# Mutational analysis of a minibinder against a PepSY domain-containing protein

The target is a PepSY domain-containing protein from Enterococcaceae.

Target sequence: MNEPLAKEDISFDLNGNIPKLYIKGQEAGVVSMTNHYVTSHIWGEGTNAITFVYLTNDDPKQKVLSIDRITGEVMNQ

Starting binder sequence: SKLTVAEIKRLFQDEFDAIRRKIDAGADPDEPVEFSVTMTREQIEQGPQAVFRAMDELLDEVDRARRG

Co-folded model of the target and the binder:
Amino acid sequence: MNEPLAKEDISFDLNGNIPKLYIKGQEAGVVSMTNHYVTSHIWGEGTNAITFVYLTNDDPKQKVLSIDRITGEVMNQ
Amino acid sequence: SKLTVAEIKRLFQDEFDAIRRKIDAGADPDEPVEFSVTMTREQIEQGPQAVFRAMDELLDEVDRARRG
């Protein structure tokens, strides 16, 4: 069982021509990207999240990572 | 070539129209409205910033409709 990624292990850049995802300083192969949005509501502030399905060089298994688009906080693992 | 915001809105028109229909049908403005767009690698390579801008514009439209 692998340890979960820490917030510090994850970096992303959505401002260029192609979104970039970096895992522990290495660019990941992004297979798909989902922008998920939930409006604010009576139970709290909403969510603006990006979900990556990605591959890394050292692991052929597709992985899924959801990140708060504004704060960079990991939302699942 | 890069896609424009207008082109992205046409590609995802069904999703945008579904949100507008929920608002028009009198959805409770205090309840969450969920919306998502999935881009394949090929779509990402064509112009991801237009998708982000179109999503941000939809957010603004929903917020305005919910407030009044």

All structures and binding outcomes described here are computed predictions, and none has been measured experimentally.

## 1. Position 63

It is through D to N at position 63 that the binder is first modified, and its predicted affinity holds steady. In helix 3, D63 only grazes target Y37. The neutral amide of N63 lies against target T39 and S40 and hydrogen-bonds to the latter, while binder M55 loses contact with target N35. The new polar contacts bring no evident net benefit, and the starting design remains the incumbent, the best design so far.

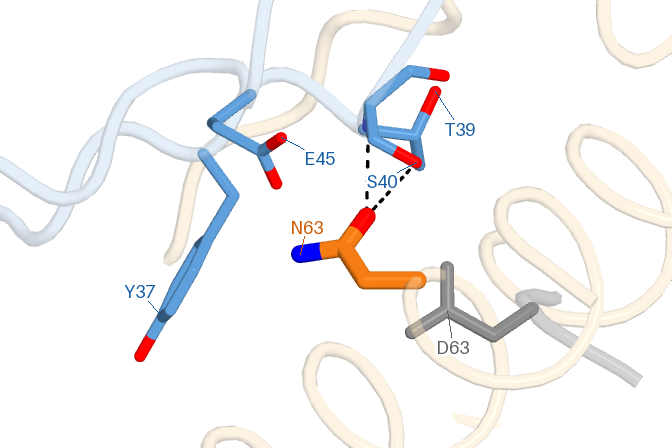
D to N at binder position 63, with the old side chain in gray, the new one in orange, and target Y37, T39 and S40 in blue. These views use one predicted model apiece and draw its polar contacts as dashes; the description keeps to bonds found in a majority of the models.

## 2. Positions 30 and 59

If D to L at position 30 and L to F at position 59 are introduced, binding is predicted to stay about the same. Binder loop residue 30 still touches target I42 but loses its backbone hydrogen bond to it. In helix 3, the larger F59 reaches beyond target Y37 to V38 and T39. Loss and gain may cancel, and neither mutation is kept.

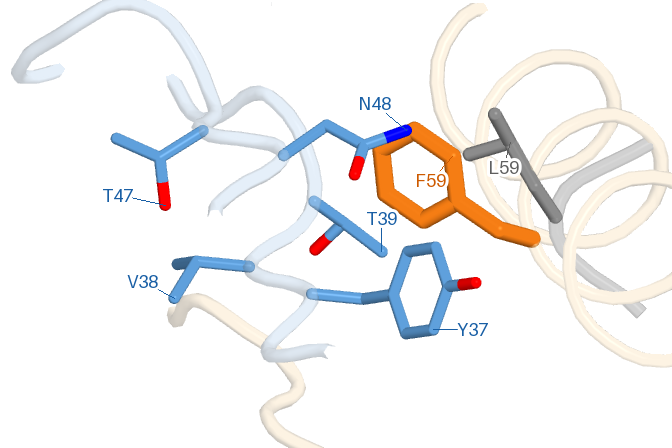
L to F at binder position 59, with target Y37, V38 and T39.

## 3. Position 56

This variant carries D to Y at position 56; predicted affinity is decreased relative to the incumbent. D56, in helix 3, forms a salt bridge with target R69, which an uncharged tyrosine cannot reproduce. Loss of that charge pair is a plausible cause, although the mutant complex cannot be modelled reliably. D56 is retained.

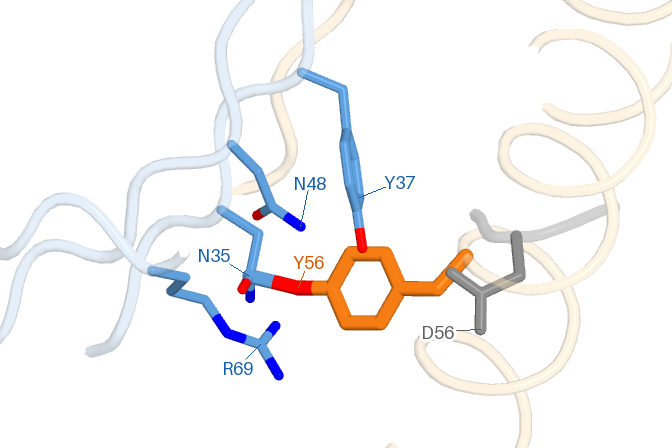
D to Y at binder position 56, with target N35, Y37 and R69.

## 4. Positions 30 and 34

The binder is modified through D to F at position 30 and E to I at position 34, and its predicted affinity falls. In the incumbent, D30 meets target I42, and E34 in strand 1 rests against target H36 and V38. Both mutations replace an acidic group with a hydrophobic one. The variant's placement is too uncertain to show which is responsible, and both are discarded.

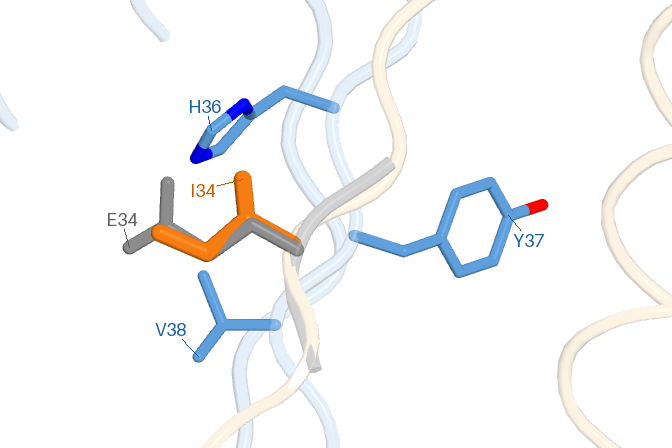
E to I at binder position 34, with target H36, Y37 and V38.

## 5. Positions 37 and 52

If the binder receives V to I at position 37 and F to V at position 52, binding is expected to change little. Strand residue 37 keeps its backbone hydrogen bond with target N35. In helix 3, F52 lies against target L14, M33, I50 and R69, whereas the small valine makes only glancing contacts. The contacts do not explain why this loss is tolerated, and the incumbent stands.

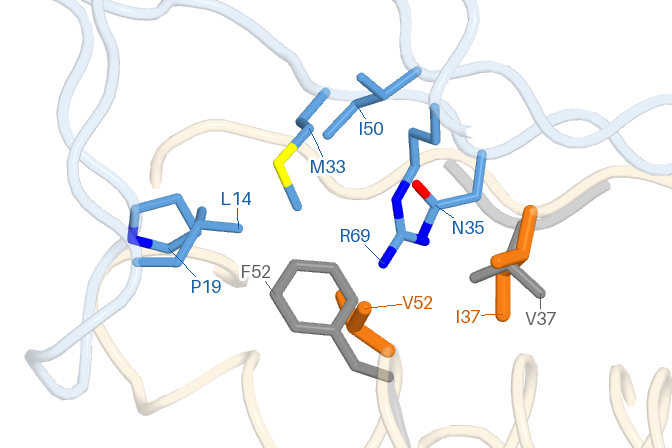
V to I at binder position 37 and F to V at position 52, with target L14, M33, N35, I50 and R69.

## 6. Position 59

With L to I at position 59, predicted affinity is increased relative to the incumbent. Both isomers sit against target Y37 from helix 3, and the only other difference is that binder R66 loses a hydrogen bond to target T39. The contacts therefore do not account for the gain, though the β-branched shape may fit the tyrosine ring better. I59 is carried forward.

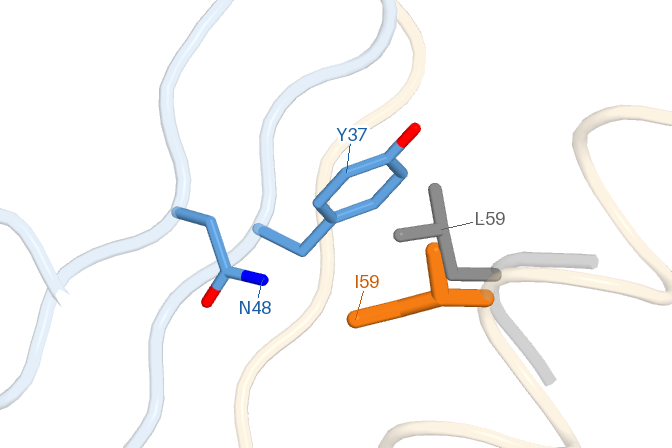
L to I at binder position 59, with target Y37 and N48.

## 7. Positions 49 and 52

It is through Q to M at position 49 and F to E at position 52 that helix 3 is modified, and predicted affinity falls sharply. Binder Q49 hydrogen-bonds to the backbone of target L14, N15 and G16, a role methionine cannot fill. Glutamate brings a charge to the largely hydrophobic patch that F52 covers. Either could be costly, but they are not separated and no reliable complex emerges. Both are rejected.

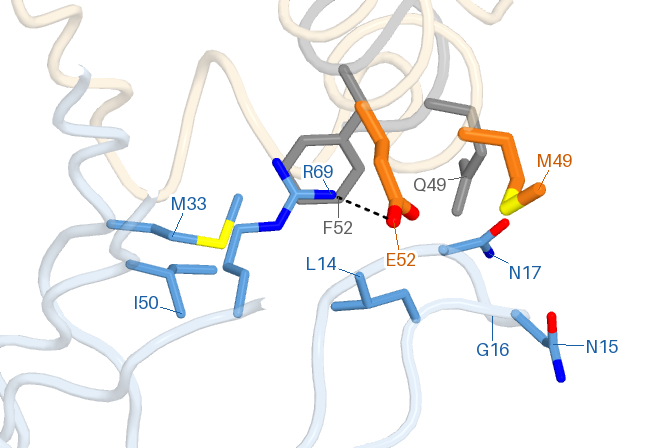
Q to M at binder position 49 and F to E at position 52, with target L14, N15, G16, M33, I50 and R69.

## 8. Position 44

If I to E at position 44 is introduced, binding is predicted to weaken greatly. I44, in helix 2, nestles against target P19, S32 and M33. The variant cannot be placed on the target with confidence, but the likely penalty is that of stripping water from a carboxylate in mostly nonpolar surroundings. I44 stays.

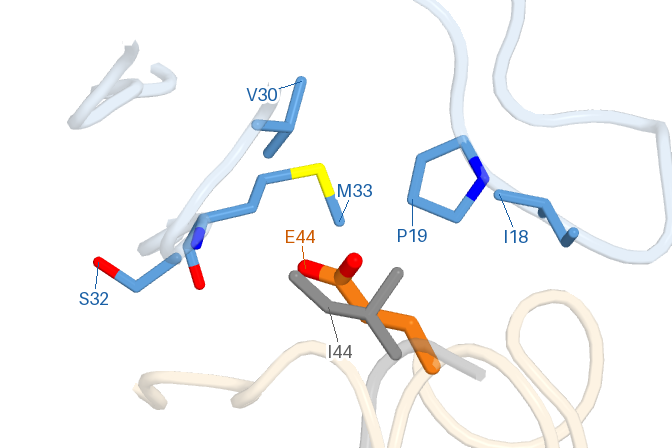
I to E at binder position 44, with target P19, S32 and M33.

## 9. Position 36

This variant places S to N at position 36 in strand 1; computed affinity is decreased relative to the incumbent. S36 contacts target H36, and the longer asparagine keeps that contact while also reaching target T34. The contacts offer no clear reason for the decline, which shows that touching more of the target need not help. Serine is retained.

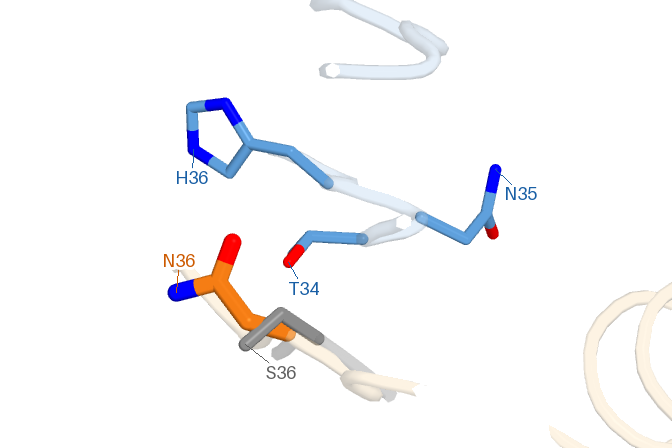
S to N at binder position 36, with target T34, N35 and H36.

## 10. Position 52

The binder is modified through F to I at position 52, and its predicted affinity falls. Of the target residues that the ring reaches, L14, M33, I50 and R69, isoleucine keeps only M33. Binder Q49 also loses its hydrogen bond to the backbone of target N15. Reduced packing may contribute, but size alone is an insufficient explanation, since the smaller valine is tolerated alongside I37 in variant 5. The incumbent is unchanged.

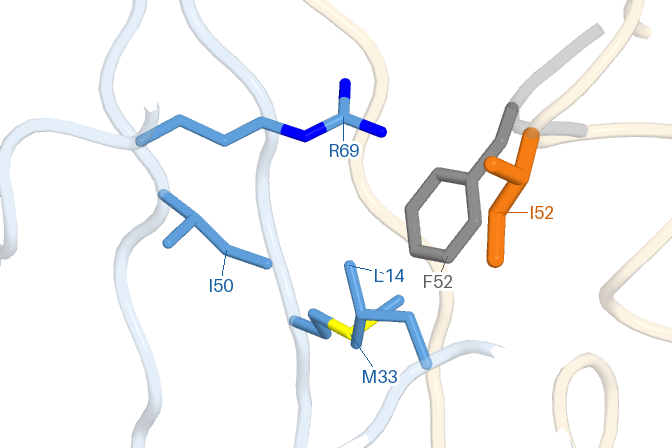
F to I at binder position 52, with target L14, M33, I50 and R69.

## 11. Position 66

If R to M at position 66 is introduced, modelled binding stays about the same. R66, near the end of helix 3, leans on target T39, which methionine only brushes. Neither the positive charge nor this contact appears essential in the incumbent, and the mutation is not adopted.

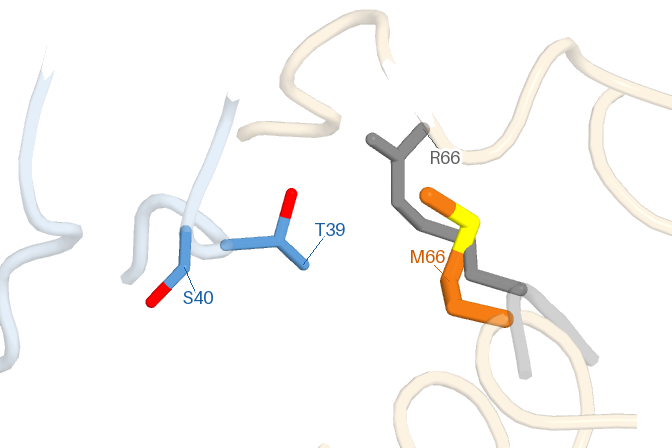
R to M at binder position 66, with target T39 and S40.

## 12. Position 48

With P to F at position 48, predicted affinity is increased relative to the incumbent. Early in helix 3, proline touches only target P19. The phenyl ring spreads across target L14, N17, I18, P19 and M33, although binder M39 and I44 lose contact with M33. It probably fills a hydrophobic recess between the target's loop and strand. F48 joins the incumbent.

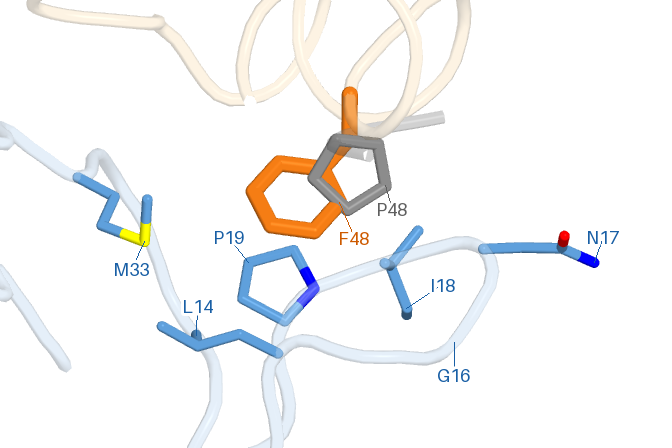
P to F at binder position 48, with target L14, N17, I18, P19 and M33.

## 13. Position 48

It is through F to W at position 48 that the binder is next modified, and its predicted affinity falls steeply. The indole keeps most of the phenyl contacts and adds a hydrogen bond to the backbone of target N17. However, binder residues 44 and 48 both lose target I18, and binder F52 exchanges target L14 for I50. The larger ring may overfill the recess and displace its neighbours. F48 is kept.

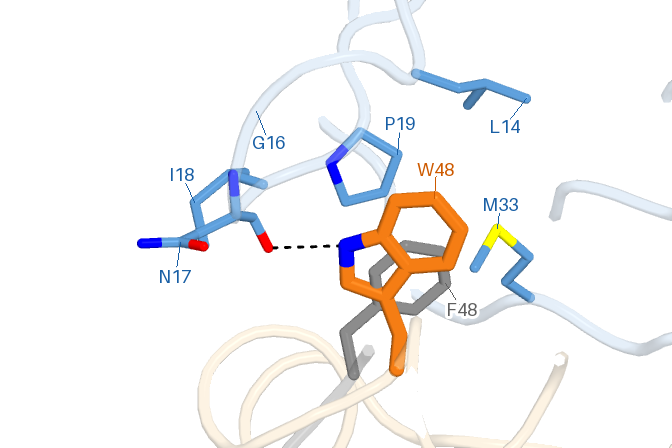
F to W at binder position 48, with target L14, N17, I18, P19 and M33.

## 14. Positions 37 and 52

If V to I at position 37 and F to L at position 52 are introduced, binding is predicted to improve. I37 preserves the backbone pairing with target N35. L52 gives up target L14 and M33 but keeps R69, while binder M39 and I44 regain target M33. With F48 now covering the same patch, a smaller neighbour may let the hydrophobic cluster settle, although neither mutation can be credited alone. Both are carried forward.

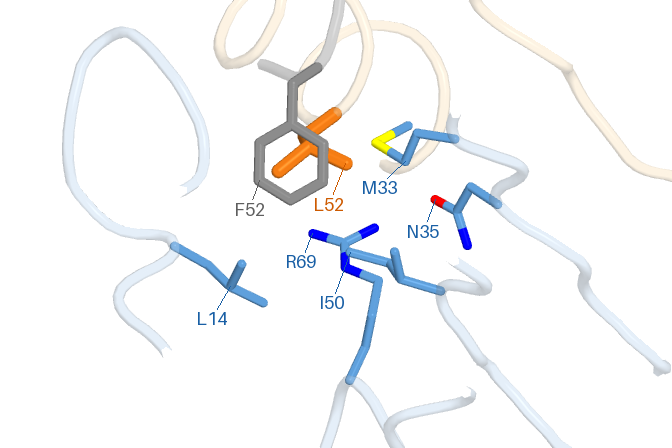
F to L at binder position 52, with target L14, M33 and R69.

## 15. Positions 51 and 63

This variant combines V to F at position 51 with D to E at position 63; computed affinity is increased relative to the incumbent. V51 has no persistent target contact, whereas F51 reaches from helix 3 to target M33 and N35. D63 hydrogen-bonds to target Y37; the longer E63 keeps that bond, lies against the tyrosine, and also bonds to the side chain and backbone of target S40. Greater reach at either position could explain the gain, and both enter the incumbent.

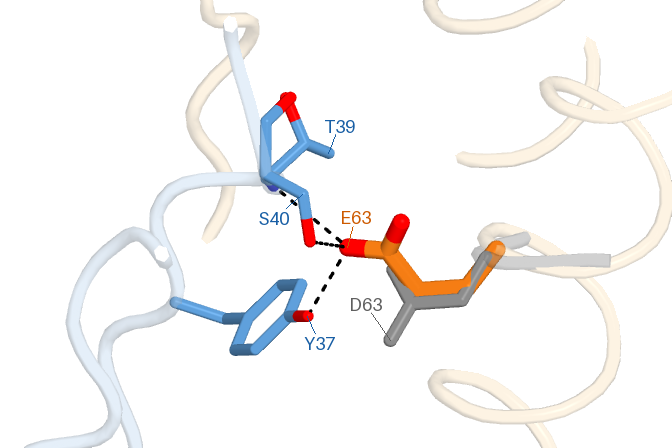
D to E at binder position 63, with target Y37, T39 and S40.

## 16. Position 32

The binder is modified through P to G at position 32, and its expected affinity holds steady. The loop proline rests against target H41 and W43, while glycine merely skims target V38, T39 and H41. This peripheral packing seems to contribute little, and the incumbent keeps P32.

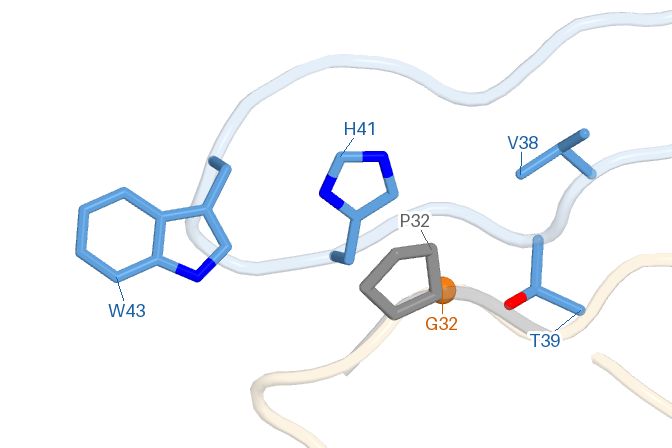
P to G at binder position 32, with target V38, T39, H41 and W43.

## 17. Positions 2 and 30

If K to R at position 2 and D to E at position 30 are introduced, predicted binding remains much the same. Both loop mutations conserve charge and contacts: residue 2 still touches target N17, and residue 30 keeps its packing and backbone hydrogen bond with target I42. Neither is adopted.

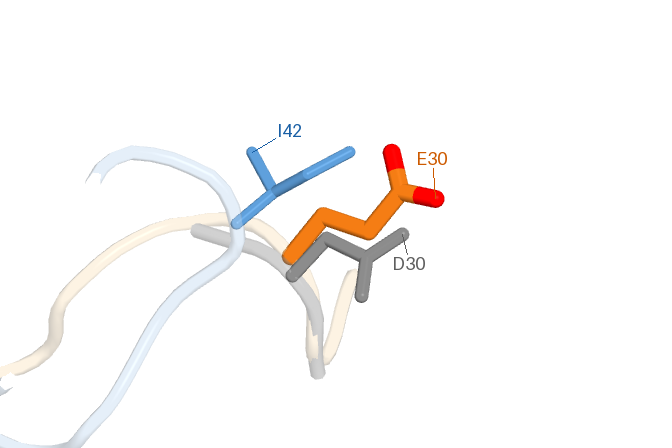
D to E at binder position 30, with target I42.

## 18. Positions 40 and 63

With T to N at position 40 and E to D at position 63, predicted affinity roughly matches that of the incumbent. Strand residue 40 makes only marginal contact, with target V31 before and V31 and S32 after. The shorter D63 keeps its hydrogen bond to target Y37 but no longer reaches S40. This suggests that F51 supplies much of the gain in variant 15, although N40 could mask a loss. The incumbent stands.

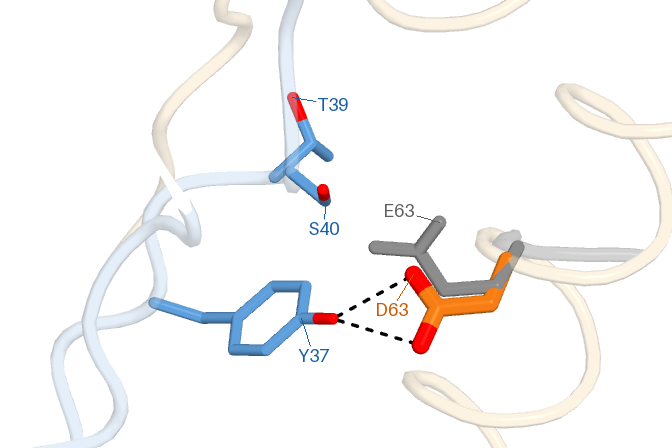
E to D at binder position 63, with target Y37, T39 and S40.

## The final design

Variant 15 is the best design overall, with a confidently modelled interface and far better predicted binding than the start. It carries I37, F48, F51, L52, I59 and E63.

Final binder sequence: SKLTVAEIKRLFQDEFDAIRRKIDAGADPDEPVEFSITMTREQIEQGFQAFLRAMDELIDEVERARRG

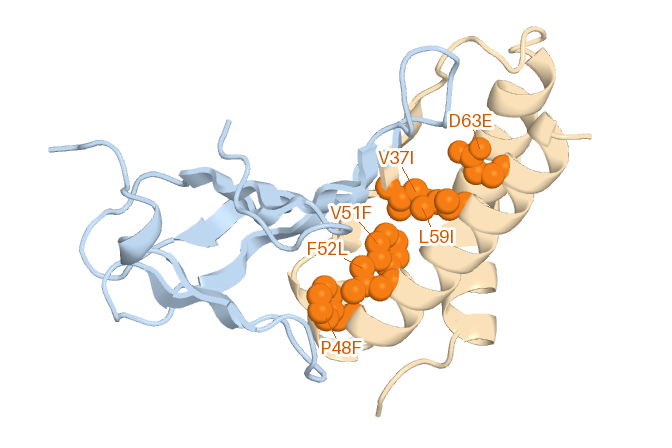
The final complex, with the target in pale blue, the binder in pale orange, and side chains that differ from the start as orange spheres.

## What the target requires of a binder

The predictions favor a binder whose residues 33 to 41 pair, backbone to backbone, with target V31 to T39, and whose helices cover the patch around target L14, P19 and M33 with hydrophobic side chains. The preferred set is isoleucine at 44, phenylalanine at 48 and probably at 51, and leucine at 52 together with isoleucine at 37. Further along helix 3, isoleucine at 59 suits target Y37.

Polar binder residues border this core: Q49 bonds to the target's loop backbone, and D56 pairs with target R69. Position 63 accepts either acid, while positions 2, 32, 40 and 66 tolerate the substitutions tried.

The predictions disfavor glutamate at 44, tryptophan at 48, tyrosine at 56, asparagine at 36 and a lone change to isoleucine at 52, as well as M49 with E52 and F30 with I34. Overall, they favor hydrophobic side chains sized to fit together, and additional hydrogen bonds alone do not reliably improve modelled binding.